Scientist: The target is [ribosomal protein bS18]-alanine N-acetyltransferase from Gammaproteobacteria: MIGKGFTLRPATADDIPGLIKIESEVSPFPWSGKQFSDSLQSHRSYVLCKGNRLVGFLIFNQVLDEAELLNIAVKSSFQGEGLGACLLDYCLAEIAATALSLFLEVRVSNFPAIALYEGRGFRHVGERKAYYHGESGREDAWIMRCDLTPA

The starting minibinder is: MEEVIREFKEVNFKYFPVEIAEELVEKYVKELREKGLKSPVHVMNFYKKAAEEIVELLRENKKTGVSEKSLRKFVRAMAEREREVKREYFGRRQ

Predicted structure:
């Protein structure tokens, strides 16, 4: 995937308009520009590009041996090509030497994402009731965890 | 501010001897009050940086007698507090 016209690089503040555009396409309740700006100051952030075109992003954080996937997205027109899995695998590889766990939260209705995460060793470890905004009110979140073996 | 201070105190006193917890709390609460907390991300950064610095200090100074088991529990508690702030501010990660 990487090396077939796709490159992954650290995100910068100049990327924020592109991050907003991608997330607005794929999320009914996207992060704001302020939230992206705040996140870039504190978290590990990468953008996936095809040539000069921003096509996806990955944001994660780590507190010593505890890591968390904060946001991950692929532009709608590039979905279905395994790029989401590629971004997740990059995250797992980046933390493999130093983390014992990776947490994430996901809408209970996001079956494709849950299937991707389960395929990478994530398991359900908790819930947050009425956490996400939804069409008919609020939607629950699953909390999922992948246990890691340091290399 | 006051909620962050209260919860930071609770974590330190739960996992460390009283004398150690008192020193750490005094230091970091003073720093928090001097710098302030302007946004939820600054709270997340506080939990992360305090955890990193405290673990380094305590591993370096073995006279304290704080076990690795206690340090791991402390890290998990600090990381959980950081994740709660993230959940409240960012809310809707997919």
């Amino acid at each position: 995937m990487i090396g077939k016209g796709f490159t992954l690089r650290p995100a910068t503040a100049d990327d924020i308009p592109g991050l907003i555009k991608i997330e607005s396409e794929v999320s009914p309740f996207p992060w704001s520009g302020k939230q992206f700006s705040d996140s870039l100051q504190s978290h590990r952030s990468y953008v996936l590009c095809k040539g000069n075109r921003l096509v996806g992003f990955l944001i994660f954080n780590q507190v010593l041996d505890e890591a968390e996937l904060l946001n991950i997205a692929v532009k709608s027109s590039f979905q279905g090509e395994g790029l989401g899995a590629c971004l997740l695998d990059y995250c797992l590889a980046e933390i493999a030497a130093t983390a014992l766990s990776l947490f994430l939260e996901v809408r209970v209705s996001n079956f494709p994402a849950i299937a991707l995460y389960e395929g990478r060793g994530f398991r359900h470890v908790g819930e947050r009731k009425a956490y996400y905004h939804g069409e008919s009110g609020r939607e629950d979140a699953w909390i999922m965890r992948c246990d890691l073996t340091p290399a | 501010m006051e909620e962050v201070i209260r919860e930071f105190k609770e974590v330190n006193f739960k996992y460390f001897p009283v004398e150690i917890a008192e020193e750490l709390v005094e230091k970091y609460v003073k720093e928090l009050r001097e710098k302030g907390l302007k946004s939820p991300v600054h709270v997340m950064n506080f939990y992360k940086k305090a955890a990193e610095e405290i673990v380094e200090l305590l591993r370096e100074n073995k006279k304290t007698g704080v076990s690795e088991k206690s340090l791991r529990k402390f890290v998990r508690a600090m990381a959980e507090r950081e994740r709660e702030v993230k959940r409240e501010y960012f809310g809707r990660r997919q």

Colleague: All structures and binding outcomes here are computer predictions, not measurements.

Scientist: Does Arg87Tyr+Tyr89Gln undermine what the starting binder already does well?

Colleague: Yes, predicted binding falls sharply, so the start remains the working design. In the binder's fourth helix, Arg87 forms a salt bridge with target Glu105, while Tyr89 lies against target Gln35 and hydrogen-bonds to Asp38. Losing the charge, the ring or both may be responsible, but the variant cannot be placed reliably, so its contacts are unknown.

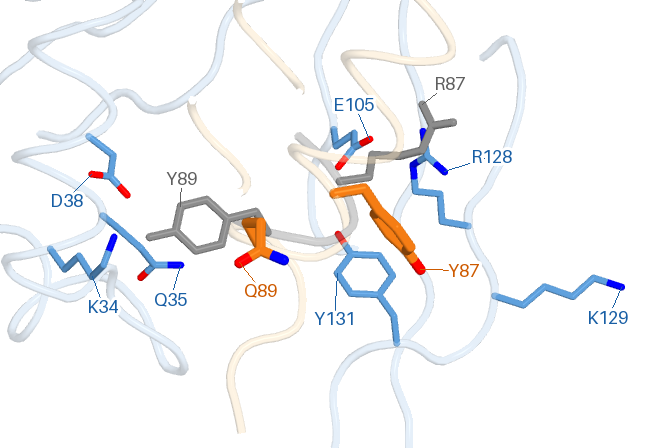
Arg87Tyr+Tyr89Gln, with old side chains gray, new ones orange and target residues blue, including Gln35, Asp38, Glu105 and Tyr131. These views use one predicted model apiece and draw its polar contacts as dashes; the text counts only contacts that most of the models share.

Scientist: How would you characterise the impact of Arg83Ile on the bound state?

Colleague: It is predicted to be destabilised. Arg83, also in the fourth helix, pairs with target Glu66 and rests against Glu68 and Phe103. Isoleucine offers those acidic residues no positive charge, a plausible cause, though there is no dependable bound structure to inspect.

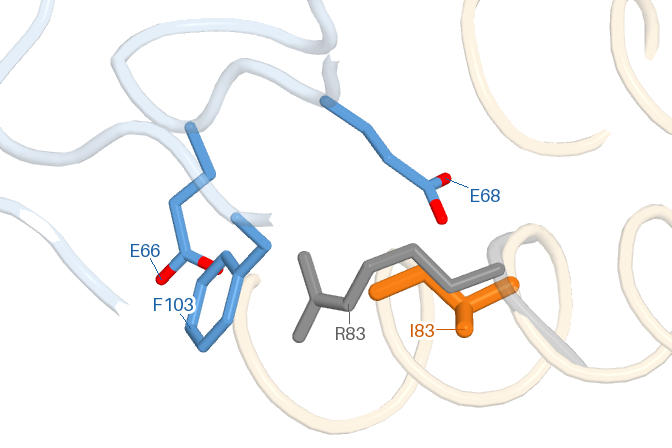
Arg83Ile beside target Glu66, Glu68 and Phe103.

Scientist: Is the Arg83Gly+Arg93Lys version a better binder than the working design?

Colleague: No, it is predicted to be poorer, and its placement is uncertain. Glycine removes the side chain that pairs with target Glu66 and may loosen the helix. Arg93, in the binder's tail, has no stable contact to lose, so I suspect position 83, though neither mutation is isolated.

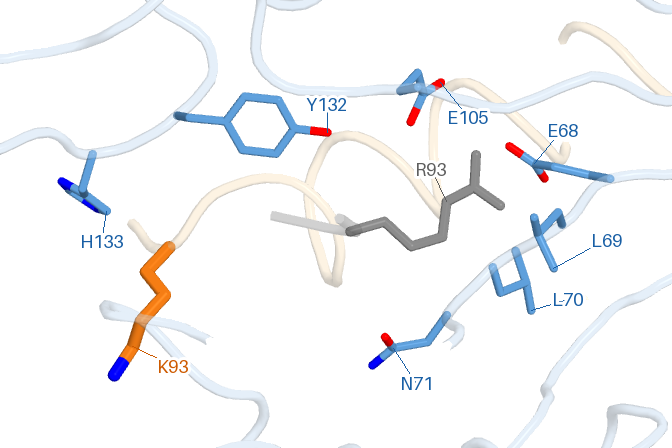
Arg93Lys, with the variant overlaid on the earlier design's pose, near target Glu68, Asn71, Glu105 and Tyr132.

Scientist: Would you keep the Val41Tyr+Glu52Arg variant or drop it?

Colleague: Drop it; modelled binding suffers badly. In the binder's third helix, Val41 touches target Asp38 and Glu52 touches target Leu64. Extra bulk or the charge reversal could disturb that fit, but no trustworthy arrangement emerges to tell us which.

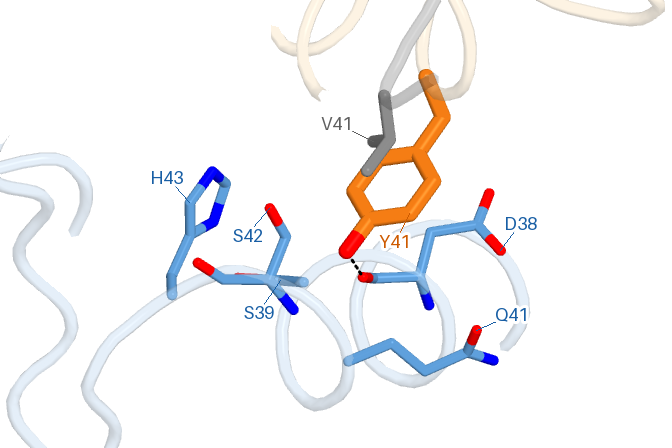
Val41Tyr near target Asp38, Ser42 and His43.

Scientist: What's the verdict on Glu82Asn?

Colleague: Favourable: predicted binding improves greatly, and this becomes the working design. Glu82, in the fourth helix, hydrogen-bonds to target Asn61 and touches Val63, but sits near the negative Glu68. Asparagine keeps both contacts without the charge, probably relieving repulsion. Binder Glu84 also gains a salt bridge to target Arg128, while binder Lys48 loses its hydrogen bond to target Asn61.

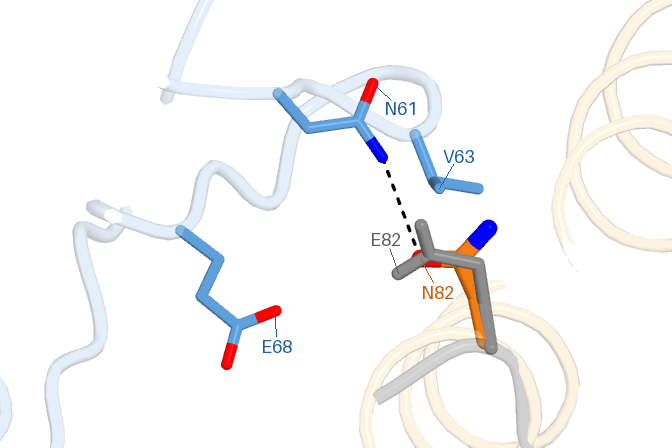
Glu82Asn beside target Asn61, Val63 and Glu68.

Scientist: Does Tyr47Arg+Phe90Tyr undermine that working design?

Colleague: Yes, severely, according to the prediction. Binder Phe90 nestles against target Trp31, Gln35, Ser39 and His43. Tyrosine adds hydrogen bonds to Ser39 and the Gln35 backbone but leaves His43, and binder Asn82 loses its bond to target Asn61. Position 47, in the third helix, has no persistent target contact before or after, so any effect there is presumably indirect.

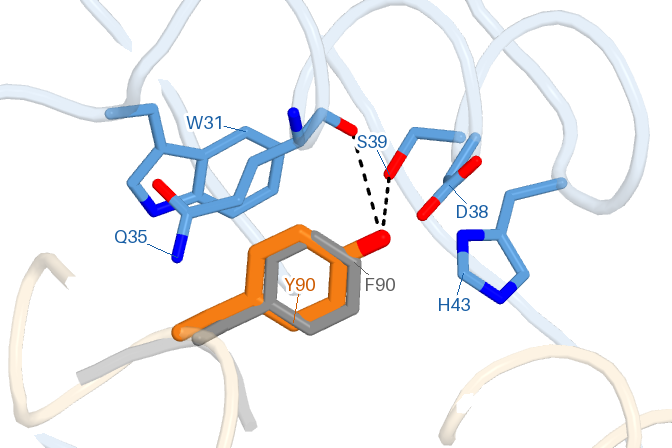
Phe90Tyr among target Trp31, Gln35, Ser39 and His43.

Scientist: How does Lys86Val+Phe90Tyr affect the bound state?

Colleague: Its computed stability is about the same, so neither mutation is adopted. Lys86, in the fourth helix, forms salt bridges with target Glu68 and Glu105; valine retains only the contact with target Leu70. Binder Tyr90 adds hydrogen bonds to target Gln35 and Ser39. A loss and a gain may be cancelling.

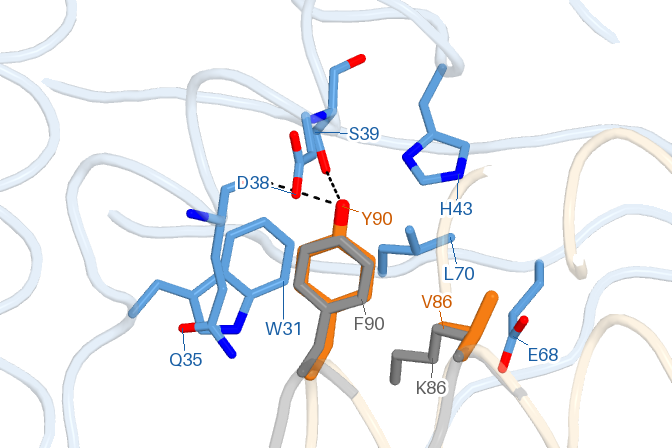
Lys86Val+Phe90Tyr with target Trp31, Gln35, Ser39, Glu68 and Leu70.

Scientist: Does Glu84Arg+Arg87Glu make a better binder than the working design?

Colleague: No, a poorer one is predicted. Binder position 84 loses its salt bridge to target Arg128. The new Glu87 picks up Arg128 but lies near target Glu105, formerly the partner of Arg87. Two salt bridges become one while a like-charge pairing remains, which may explain the decline.

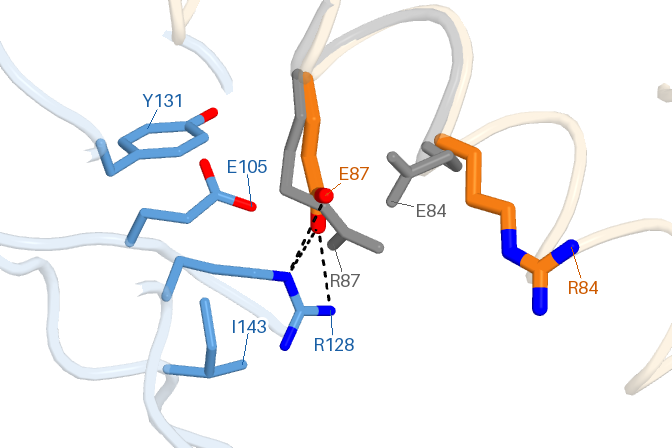
Glu84Arg+Arg87Glu near target Glu105, Arg128 and Tyr131.

Scientist: Would you keep or drop Asn45His+Gly91Leu?

Colleague: Drop it; expected binding is much weaker. Asn45, in the third helix, hydrogen-bonds to target Ser42, whereas histidine finds no lasting partner. Leu91, in the tail, gains contacts with target Glu105, Tyr131 and Tyr132 that glycine lacks. These may not repay the lost bond or glycine's flexibility.

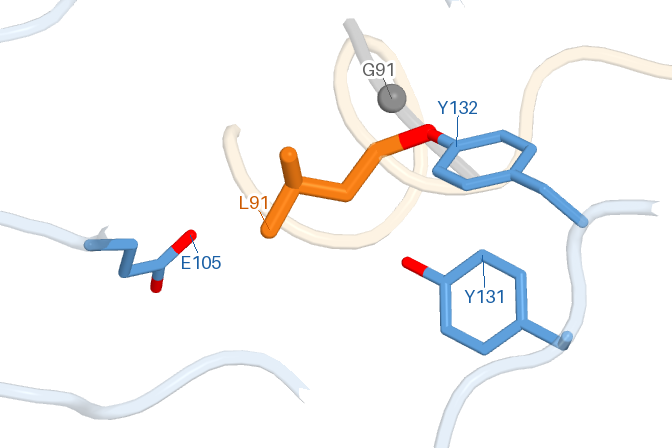
Gly91Leu beside target Glu105, Tyr131 and Tyr132.

Scientist: What's the verdict on Asn45Ser?

Colleague: Unfavourable, with weaker predicted binding. The shorter serine still hydrogen-bonds to target Ser42, so the local contact doesn't explain it. Farther away, binder Glu84 loses its salt bridge to target Arg128, perhaps reflecting a shift in how the binder sits.

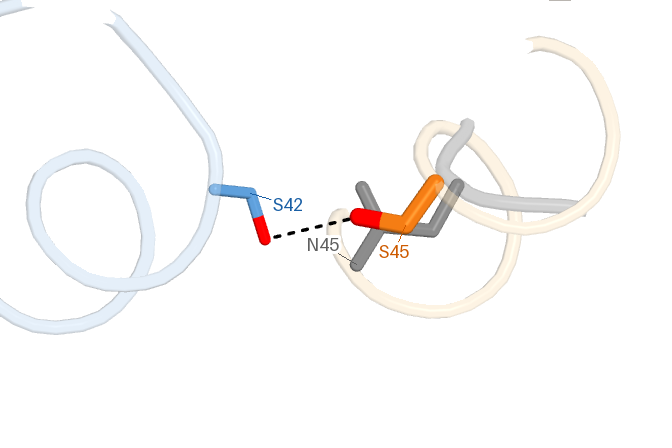
Asn45Ser beside target Ser42.

Scientist: Does Arg87Met+Tyr89Leu undermine what the working design does well?

Colleague: Yes, modelled binding drops steeply. Methionine still lies against target Glu105 and Tyr131 but cannot form arginine's salt bridge. Leucine loses tyrosine's hold on target Gln35 and Asp38, and neighbouring binder Phe90 loses touch with target Ser39 and His43. Hydrophobic replacements seem ill suited to these polar partners, though the blame cannot be divided.

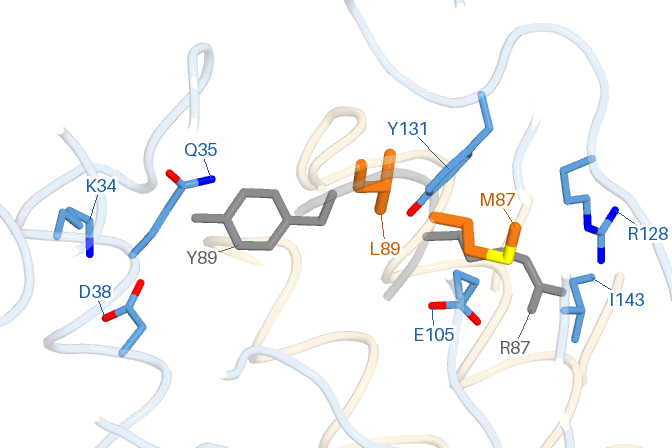
Arg87Met+Tyr89Leu with target Gln35, Asp38, Glu105 and Tyr131.

Scientist: How would you characterise the effect of Asn82Leu+Lys86Gln?

Colleague: The modelled complex is strongly destabilised. Leucine only grazes target Asn61 and Val63 and cannot supply asparagine's hydrogen bond. Glutamine trades lysine's two salt bridges for hydrogen bonds to target His43, Asn61 and Glu68. Either change could be costly, as could binder Glu84 parting from target Arg128.

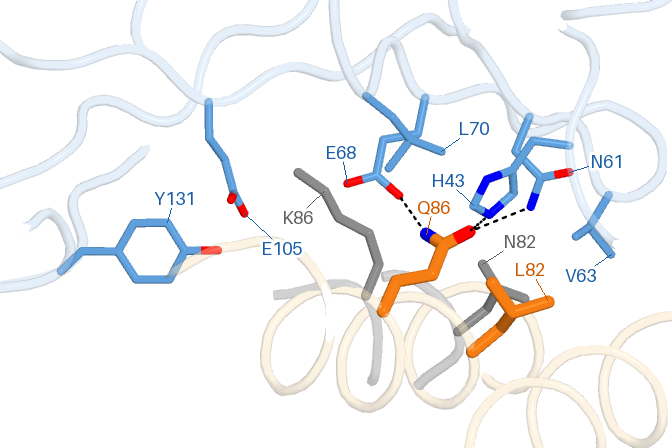
Asn82Leu+Lys86Gln among target His43, Asn61, Val63, Glu68 and Glu105.

Scientist: Is the Phe90Tyr+Arg92Gly version a better binder than the working design?

Colleague: Yes, it is predicted to be better, and both mutations join Glu82Asn in the working design. Tyr90 keeps the ring against target Trp31 and His43 while hydrogen-bonding to Ser39 and the Gln35 backbone. In the tail, Gly92 exchanges a backbone hydrogen bond to target Arg138 for bonds to the backbones of Tyr131 and His133. Binder Gln94 also gains hydrogen bonds to target Ser27, Phe29 and Leu70. Glycine may let the tail settle, but neither mutation earns sole credit.

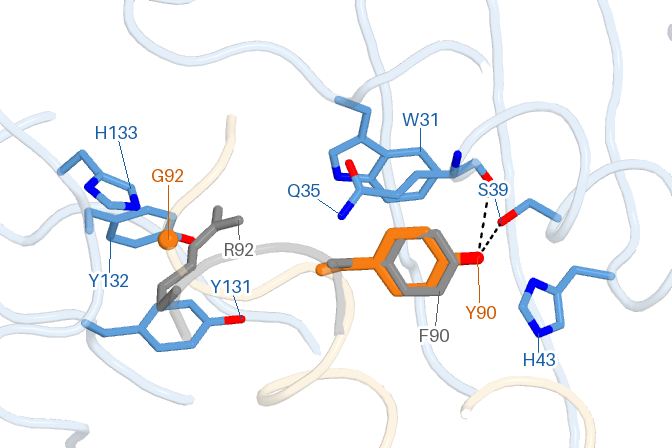
Phe90Tyr+Arg92Gly with target Trp31, Gln35, Ser39, Tyr131 and His133.

Scientist: Would you keep the Asn82Arg variant or drop it?

Colleague: Drop it; predicted binding suffers greatly. Arginine gains a salt bridge to target Glu68 and a hydrogen bond to His43, but gives up the Asn61 hydrogen bond and Val63 contact. Binder Ala79 and Lys86 also lose some packing. The site probably has trouble accommodating so long a side chain, despite its complementary charge.

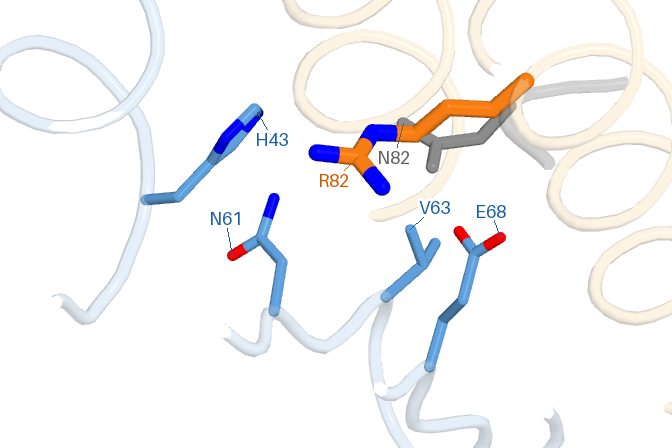
Asn82Arg among target His43, Asn61, Val63 and Glu68.

Scientist: What's the verdict on Val41Ile+Lys86His?

Colleague: Unfavourable, with weaker computed binding. Isoleucine keeps valine's contact with target Asp38 and reaches Ser42. Histidine still touches target Glu68 and Leu70 but, being shorter and mostly neutral, forms neither of lysine's salt bridges. The binder's tail loses hydrogen bonds too. The contacts point toward position 86 without proving it.

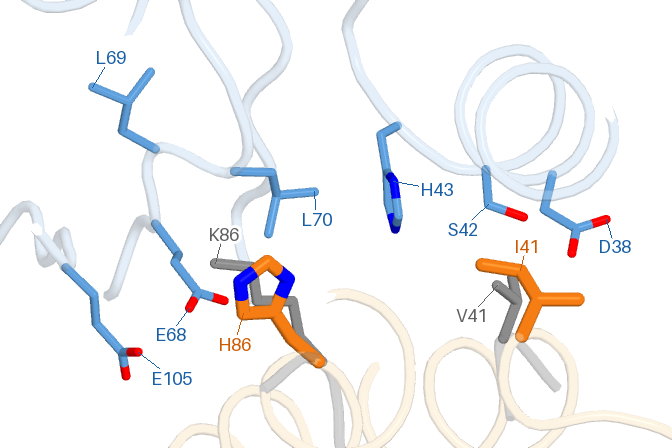
Val41Ile+Lys86His with target Asp38, Ser42, Glu68, Leu70 and Glu105.

Scientist: Does Val41Ile alone undermine the working design?

Colleague: No, it keeps pace in the prediction, and Val41 stays. The larger side chain again adds contact with target Ser42, and binder Lys48 regains its bond to target Asn61. The binder's Glu84 salt bridge and some tail hydrogen bonds disappear, so those seem dispensable here.

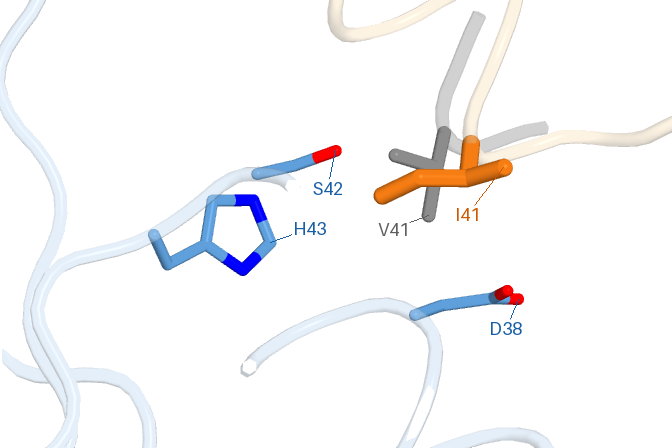
Val41Ile beside target Asp38, Ser42 and His43.

Scientist: What does Val41Ile+Thr64Asn do to the bound state?

Colleague: Its predicted stability is essentially unaltered, so the working design stands. Ile41 again touches target Asp38 and Ser42, and some tail bonds go. Binder position 64 lies in a loop where neither residue consistently meets the target, which fits the neutral outcome.

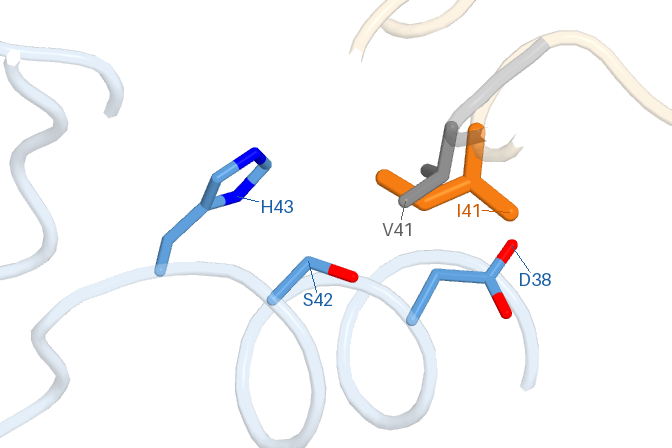
Val41Ile near target Asp38, Ser42 and His43.

Scientist: Does Lys86His alone give a better binder than the working design?

Colleague: No, it is predicted to be far poorer. Packing against target Glu68 and Leu70 survives, but the salt bridges to Glu68 and Glu105 vanish, along with some tail hydrogen bonds. Lost charge probably contributes, although uncharged valine is tolerated when introduced with Phe90Tyr, so shape may matter too. The contacts don't explain why adding Val41Ile softens the loss.

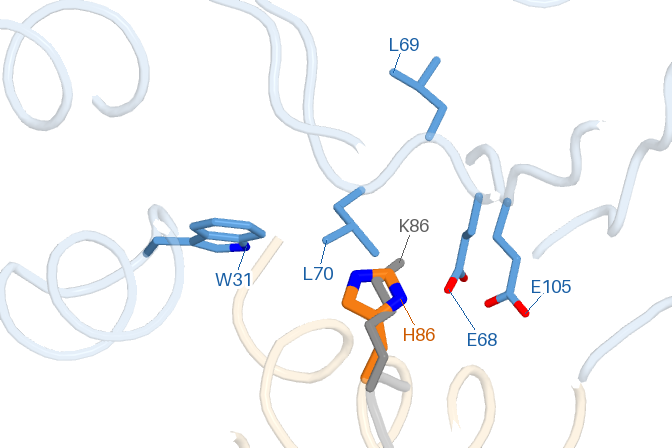
Lys86His beside target Glu68, Leu70 and Glu105.

Scientist: Which design is best overall?

Colleague: The one carrying Glu82Asn+Phe90Tyr+Arg92Gly, predicted to bind far better than the start, with a confidently modelled interface: MEEVIREFKEVNFKYFPVEIAEELVEKYVKELREKGLKSPVHVMNFYKKAAEEIVELLRENKKTGVSEKSLRKFVRAMAERNREVKREYYGGRQ

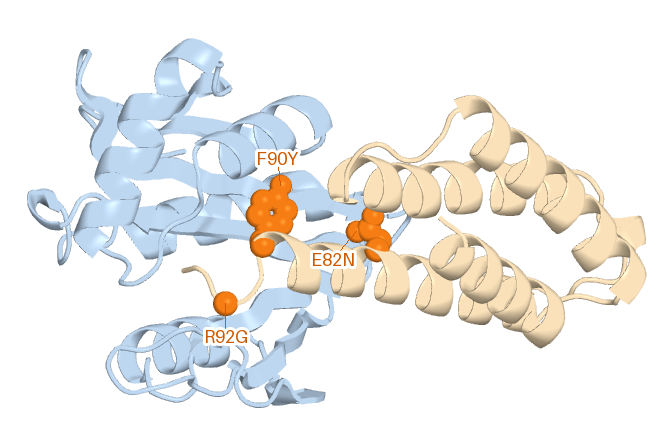
The whole final complex, with the target pale blue, the binder pale orange and side chains that differ from the start as orange spheres.

Scientist: So what does this target want from a binder?

Colleague: The predictions favour a fourth helix that meets the target's acidic patch of Glu66, Glu68 and Glu105 with positive Arg83, Lys86 and Arg87. The clearest preference is at binder position 82, for a compact, neutral hydrogen-bonding partner to target Asn61: asparagine far outperforms both glutamate and arginine. Tyrosines at 89 and 90 offer rings and hydrogen bonds around target Gln35, and Tyr90 is favoured together with a flexible Gly92. In the third helix, Asn45 is preferred to serine, while position 41 accepts valine or isoleucine.

They disfavour isoleucine at 83, histidine at 86, swapping the charges at 84 and 87, and removing the charge at 87 together with the ring at 89. An added salt bridge or extra packing need not improve predicted binding when existing contacts are lost along the way.